Engineer: The target is a chromo domain-containing protein from Gemmatimonadota, possibly just one domain of it: MKDATLGGYIREHERPPAFEGRDGDSYTVEIITELSDEGTWCAYLFFLRWEGDEPIGHVESEYLVEAATEAAVRAEVGKLTLHEVRRVLDGLVSG

The starting binder is a nanobody: QVQLQESGGGLVQPGGSLRLSCAASGDISSFIIMGWYRQSPGKQRELVATIIVYTQIYHVYSVKGRFTISRENAKNAWYLQMNSLKPEDTGVYYCHAVRRGQPDSWGQGTQVTVSS

Modelled complex:
Amino acid sequence: MKDATLGGYIREHERPPAFEGRDGDSYTVEIITELSDEGTWCAYLFFLRWEGDEPIGHVESEYLVEAATEAAVRAEVGKLTLHEVRRVLDGLVSG
Amino acid sequence: QVQLQESGGGLVQPGGSLRLSCAASGDISSFIIMGWYRQSPGKQRELVATIIVYTQIYHVYSVKGRFTISRENAKNAWYLQMNSLKPEDTGVYYCHAVRRGQPDSWGQGTQVTVSS
Repeated sequence: MKDATLGGYIREHERPPAFEGRDGDSYTVEIITELSDEGTWCAYLFFLRWEGDEPIGHVESEYLVEAATEAAVRAEVGKLTLHEVRRVLDGLVSG
Repeated sequence: QVQLQESGGGLVQPGGSLRLSCAASGDISSFIIMGWYRQSPGKQRELVATIIVYTQIYHVYSVKGRFTISRENAKNAWYLQMNSLKPEDTGVYYCHAVRRGQPDSWGQGTQVTVSS
């Protein structure tokens, strides 16, 4: 059992973690940051769906965090545990 | 929905080069995927190359160091530089984009024909 965070996993392994969603498909996750027109940064989770080594689809969370800097929003989303990230994925792929 | 327009296709001899361009109707700095697919006669559309945000690049087997994908945010465009072209690269090439909260966007395609 590991309570690793998303940010910690990426830092340690230098690659995104992979999950099996409740739909049975394989996904990798990225933290996406964007600068808004108002000058604040937002962040969300982007999941890429895989068949073998080919990306075949994607799902995205809502914006999860807003802050003044890119580093701040990335760090805040990176505090999510891998279990929490999986729950986000499962919520996106359940009909 | 973002609109995409390909250009740069054409007829070229084996061993030649082409540079495909995809122009987007929106600011591509917000795109999370910018890519190229191709479809050869009688085959399904296949991924050629893609940029996933933060410069992660995924290549299919067929790229083998001959093709290079790149982007130019200032021009709202991305490119596929195709070198050492072979007859099997013949097909219709489509640009592909993903922006959060929108359906995938596709161009209408540009023909690439590699023939002597």

Where does it sit?

Analyst: Mostly on strands, where the target's I32, Y44, F46, L48, W50 and P55 offer nonpolar surface beside H58 and acids such as E30 and E60. Nearby loops add D37, D53, E62 and Y63. Numbering is sequential along each chain, with no antibody scheme. All structures and outcomes here are computed, and none is confirmed by experiment.

Engineer: The first round combines I52L, Y58F and R100F. The binder's I52 touches target L48 and its Y58 touches W50, while R100 lies against Y44, E62 and Y63 and hydrogen-bonds to the S61 backbone. What happens?

Analyst: The variant scores below the start, which remains the incumbent, our best design so far. No reliable pose emerges, so contacts cannot identify the cause.

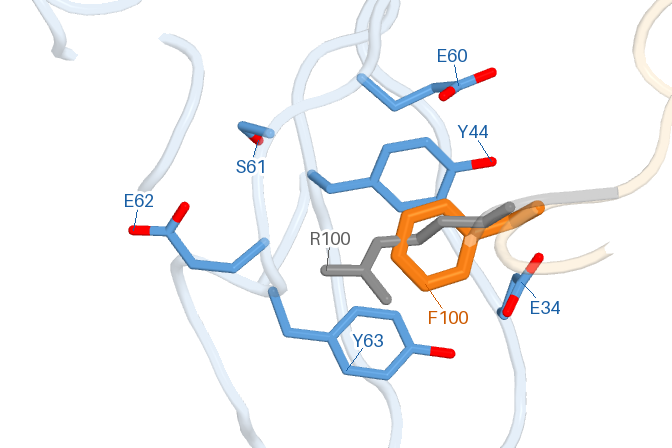
R100F near target Y44, S61, E62 and Y63, with the old side chain gray, the new one orange and target residues blue. Each close-up shows one of several predicted models, with close polar atoms joined by dashes; the description keeps to bonds found in a majority of the models.

Engineer: What about Q56R with R100S? Q56 hydrogen-bonds to target E30, and R100 has the contacts just described.

Analyst: The calculation disfavors the pair, again without a dependable pose. Serine may be too short to cover the target's tyrosines, but its effect isn't isolated.

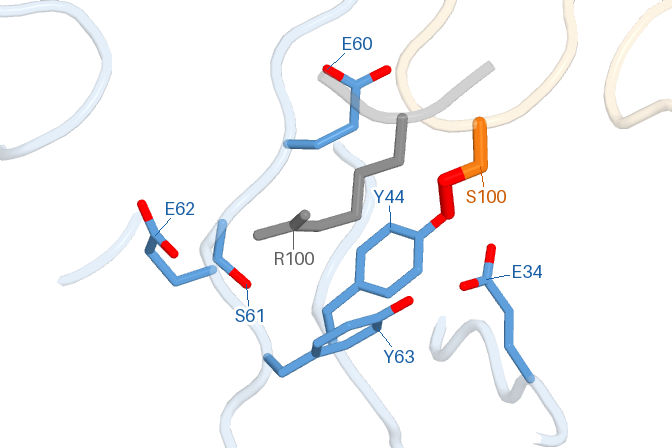
R100S beside target Y44, S61, E62 and Y63.

Engineer: Next are I32M and I52L. The binder's I32 rests on the target's I32 and F46, and I52 on L48.

Analyst: They are predicted to be harmless but no improvement, so the incumbent stays. M32 keeps both partners, and L52 reaches target L48, W50 and P55. These nonpolar patches apparently tolerate similar aliphatic side chains.

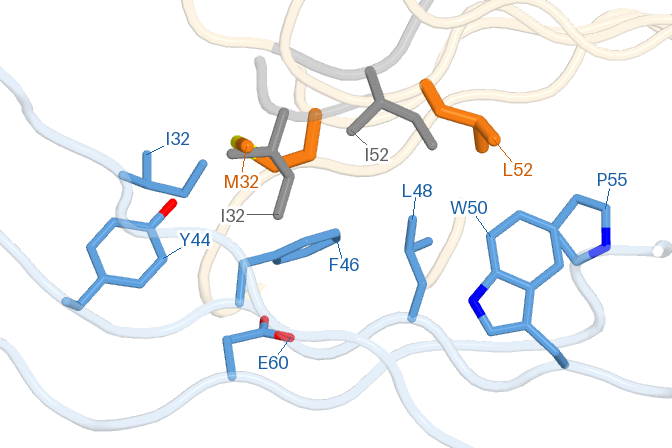
I32M and I52L among target I32, F46, L48, W50 and P55.

Engineer: And Y58H alone, at the tyrosine resting on target W50?

Analyst: It scores below the incumbent. The placement is uncertain, so I can only suggest that a smaller, more polar ring covers this surface less well.

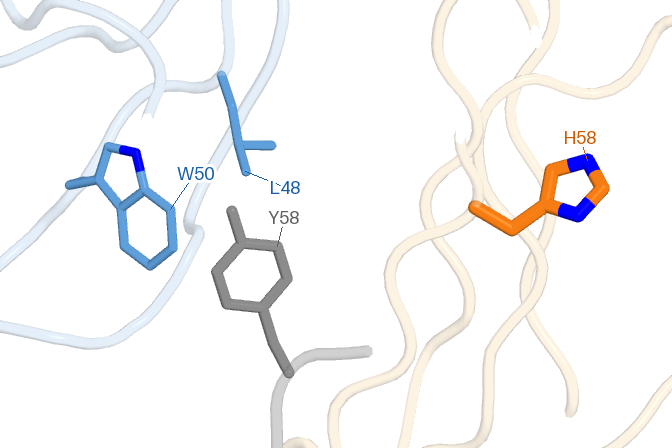
Y58H, laid onto the earlier design's pose, near target L48 and W50.

Engineer: Now I32V with R100H, changing the residue on target I32 and F46 and the one on the Y44 and Y63 patch?

Analyst: This pair scores above the incumbent and replaces it. V32 keeps target F46. H100 retains Y44, Y63 and the S61 backbone bond, and touches E60 in place of E62. A compact ring may suit those tyrosines, though either substitution could supply the gain.

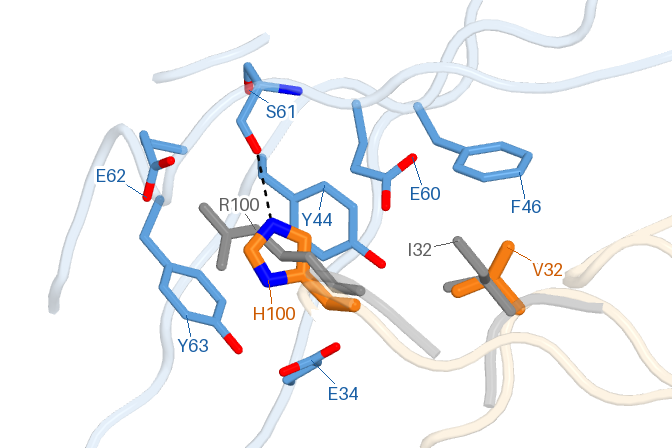
R100H and I32V with target Y44, F46, E60, S61 and Y63.

Engineer: Then Y54G, Q56N and H100R. Y54 touches target I32 and hydrogen-bonds to R74, Q56 bonds to E30, and H100 sits by the tyrosines.

Analyst: The set is predicted to be harmful and is dropped. G54 has no lasting contact and N56 only grazes target E30. R100 forms a salt bridge with E62, which seemingly fails to offset the other changes.

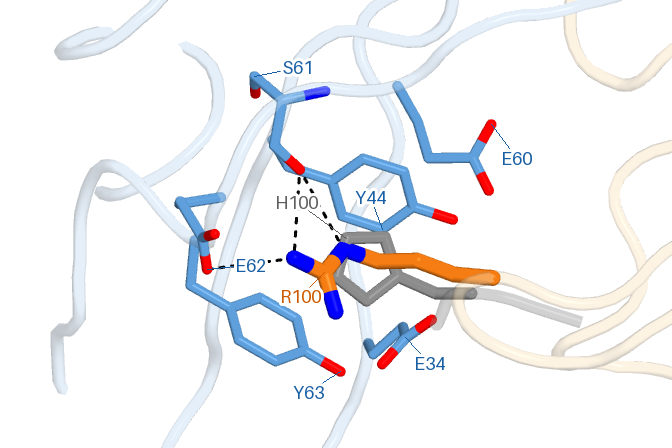
H100R near target Y44, E60, E62 and Y63.

Engineer: How about I33T and Y58D? In the incumbent, I33 touches target F46 and H58, and Y58 lies along E54 and P55.

Analyst: They score far below it, with no trustworthy pose. Threonine offers less nonpolar surface and aspartate could repel target E54, but both explanations are conjecture.

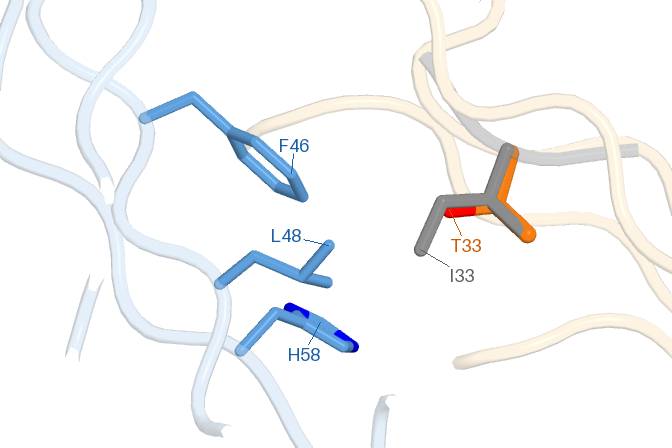
I33T, laid onto the earlier design's pose, near target F46, L48 and H58.

Engineer: S30R changes a serine that only brushes target E34. How does it fare?

Analyst: The calculation favors it, making it the new incumbent. R30 hydrogen-bonds to the target's L35 backbone and forms a salt bridge with D37. Its length and positive charge probably recruit an acidic edge that serine cannot reach.

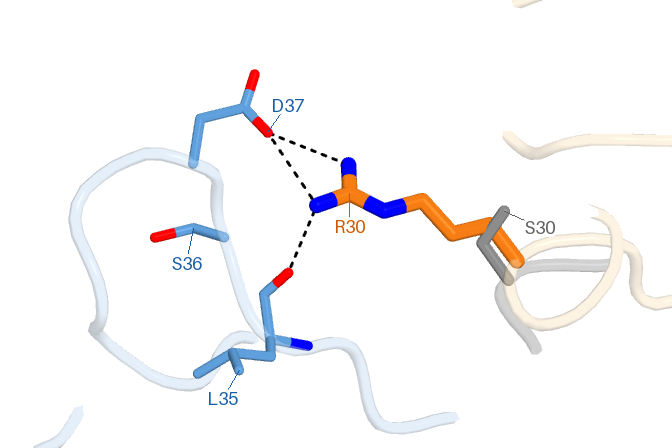
S30R alongside target L35, S36 and D37.

Engineer: Next, T50L and Y54E. T50 grazes target P55, while Y54 contacts I32 and R74.

Analyst: These are strongly disfavored. L50 rests on target P55, but I52 loses its contact there. E54 on the binder pairs with target R74 yet also approaches E70. Repulsion and crowding around the proline could both contribute.

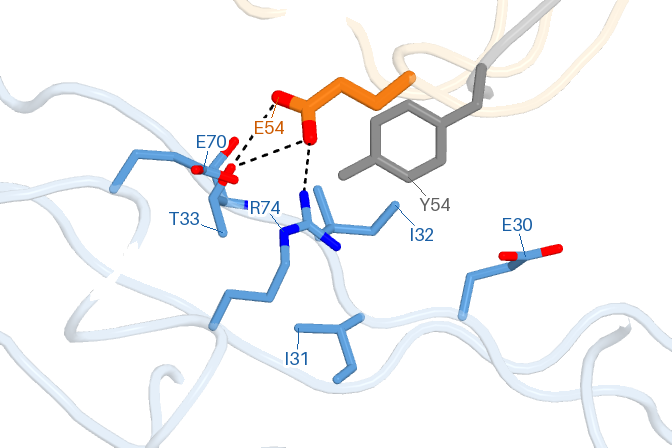
Y54E near target I32, E70 and R74.

Engineer: What of M34A, Q56I and V98K? M34 has no stable target contact, Q56 bonds to E30, and V98 touches target H58.

Analyst: Together they are predicted to be helpful and are carried forward. K98 keeps target H58 and adds a salt bridge to E60, which also gains a hydrogen bond from the G101 backbone. A34 stays out of contact, I56 skims E30, L48 and W50, and Y54 loses its packing on target I32. Engaging E60 is a plausible reason, though lysine is never tested alone.

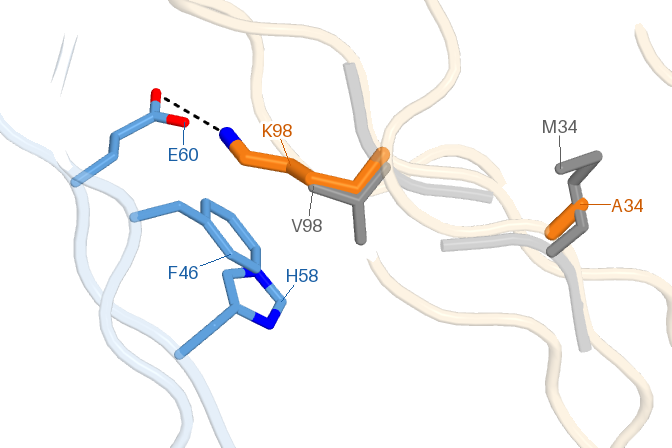
V98K and M34A with target F46, H58 and E60.

Engineer: Now V53A and Y54G. V53 touches target E30, I32 and F46, and Y54 by now only grazes I32.

Analyst: The result scores above the incumbent and takes over. A53 keeps only target E30 and G54 has no steady partner. Elsewhere, I52 gains F46, I56 settles on E30, and framework K64 forms a salt bridge with D53. Trimming the loop may let its neighbors seat better. Y54G also appeared in a disfavored set, so context seems to matter.

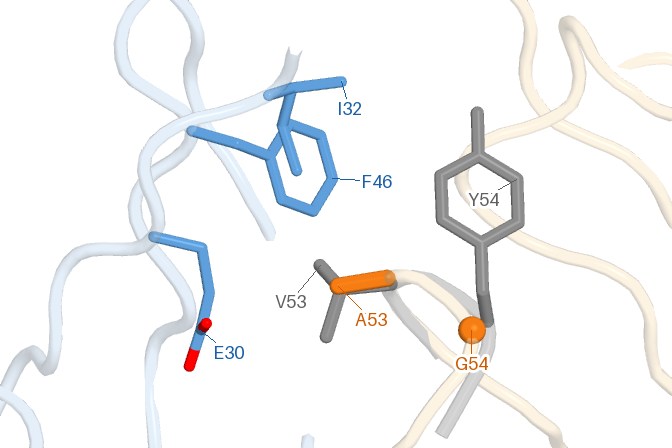
V53A and Y54G near target E30, I32 and F46.

Engineer: What about V32I with Y58H? V32 touches target I32 and F46. Y58 now lies on D53, E54 and P55 and hydrogen-bonds to E54.

Analyst: The calculation disfavors them. Isoleucine keeps the same partners. The new histidine holds target D53 and P55 and bonds to the D53 backbone, but loses E54, and the K64 salt bridge disappears. Since Y58H was also harmful alone, it is the likelier cause.

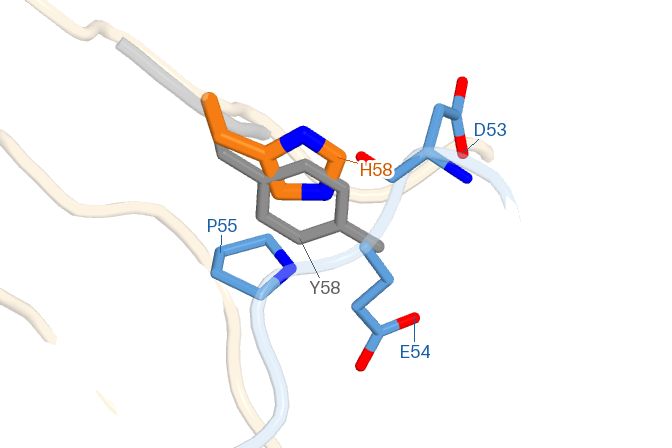
Y58H beside target D53, E54 and P55.

Engineer: And T50D, where threonine makes only glancing contact with target P55?

Analyst: It is predicted to be very harmful. D50 finds no steady partner, framework L47 loses target P55, and Y58 loses D53 and its bond to E54. A negative charge near this acidic stretch probably unsettles its neighbors.

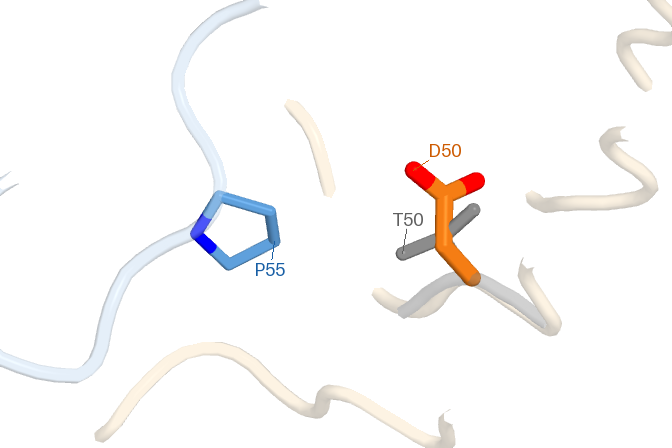
T50D near target P55.

Engineer: Then I56V and Y58L, changing the residue on target E30 and the tyrosine along D53 to P55?

Analyst: This variant falls far below the incumbent. V56 hardly reaches target E30. L58 touches W50 and P55 but neither acid, and K64 loses D53. Leucine lacks the broad ring and hydroxyl, which may matter, although the shorter V56 could contribute.

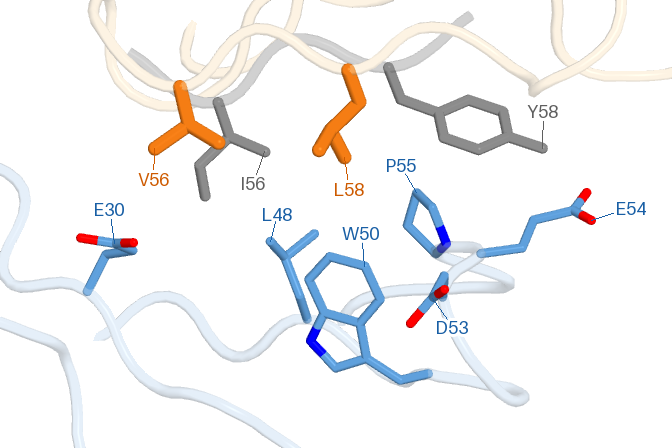
Y58L and I56V with target E30, W50, D53, E54 and P55.

Engineer: Consider R30S, H100R and G101R. R30 engages target L35, S36 and D37, H100 covers the tyrosine patch, and the G101 backbone bonds to E60.

Analyst: The calculation strongly disfavors the combination. Both new arginines pair with target E62, but the E60 links from positions 98 and 101 vanish, and S30 touches only E34. Reversing the helpful S30R probably costs something, and where a charge sits seems to matter more than how many there are.

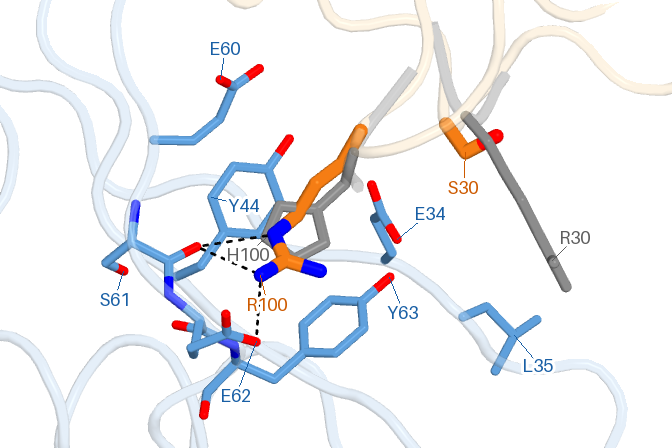
H100R and R30S with target E34, L35, Y44, E60, E62 and Y63.

Engineer: What does I52Y do, given that I52 rests on target F46, L48 and P55?

Analyst: It scores far below the incumbent. Y52 keeps those partners, but I33 loses target F46, L47 loses P55 and Y58 loses D53. The larger ring probably pushes its neighbors off the surface.

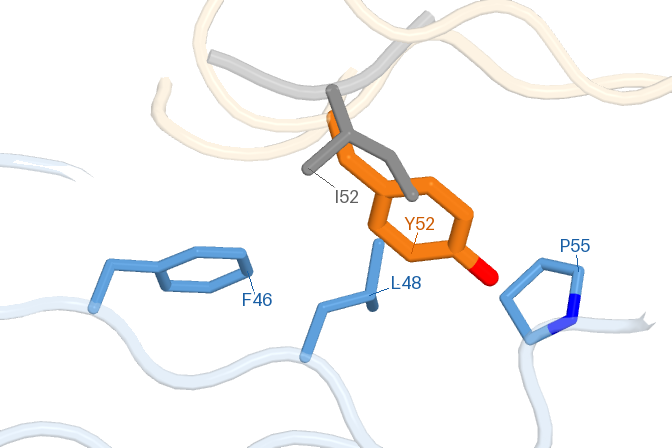
I52Y among target F46, L48 and P55.

Engineer: And R99L, at a residue with no consistent target contact?

Analyst: It scores about level with the incumbent and isn't kept. Leucine makes no steady contact either, which fits a side chain outside the interface.

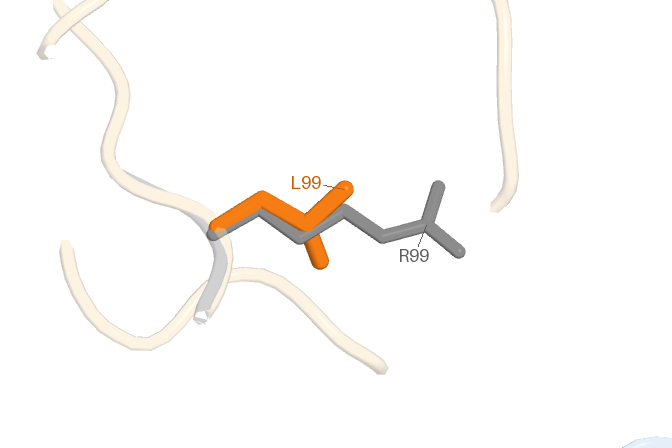
R99L, with no target residue close enough to be drawn.

Engineer: How about V32I with I33Q? V32 sits on target I32 and F46, and I33 on F46 and H58.

Analyst: A large harmful effect is predicted. Position 32 keeps its contacts, but Q33 loses target F46 and only brushes H58, and D104 loses its hydrogen bond to that histidine. Polar glutamine probably suits this aromatic surface poorly, though it isn't tested alone.

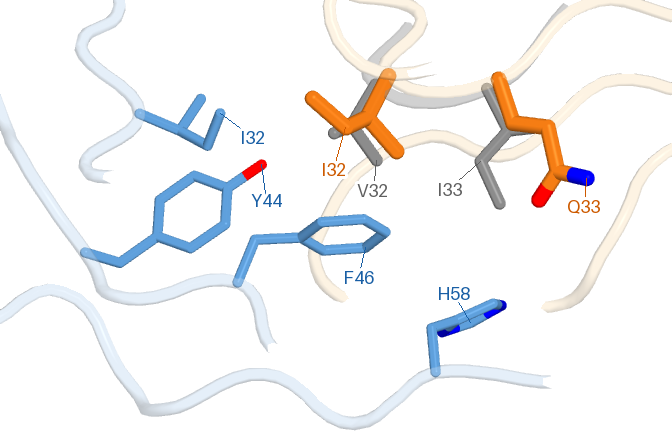
V32I and I33Q near target I32, F46 and H58.

Engineer: Which design comes out best overall?

Analyst: The one carrying S30R, I32V, M34A, V53A, Y54G, Q56I, V98K and R100H. It scores far above the start, with a confidently predicted interface: QVQLQESGGGLVQPGGSLRLSCAASGDISRFVIAGWYRQSPGKQRELVATIIAGTIIYHVYSVKGRFTISRENAKNAWYLQMNSLKPEDTGVYYCHAKRHGQPDSWGQGTQVTVSS

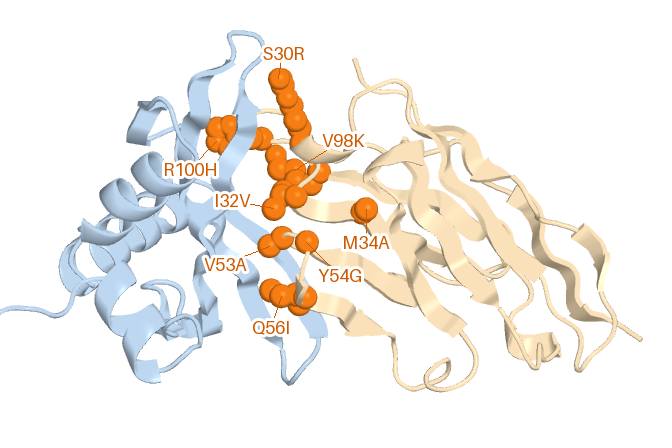
The final complex, with the target pale blue, the binder pale orange and side chains that differ from the start as orange spheres.

Engineer: So what does this target want from a binder?

Analyst: The predictions favor modest aliphatic side chains at binder positions 32, 33 and 52, covering target F46 and its neighbors, with L47 on P55. Around that core they favor R30 reaching target D37, K98 and the G101 backbone engaging E60, and H100 against Y44 and Y63. Tyrosine at 58 suits the target's D53 to P55 stretch, with K64 pairing with D53, while D104 bonds to target H58. Small residues at 53 and 54 are favored together, next to I56 on E30.

They argue against aspartate at 50, a bulky ring at 52, and histidine at 58. With less certainty, since other substitutions came along, they also disfavor polar residues at 33, glutamate at 54, the other replacements for Y58, and arginines that trade the target's E60 for E62.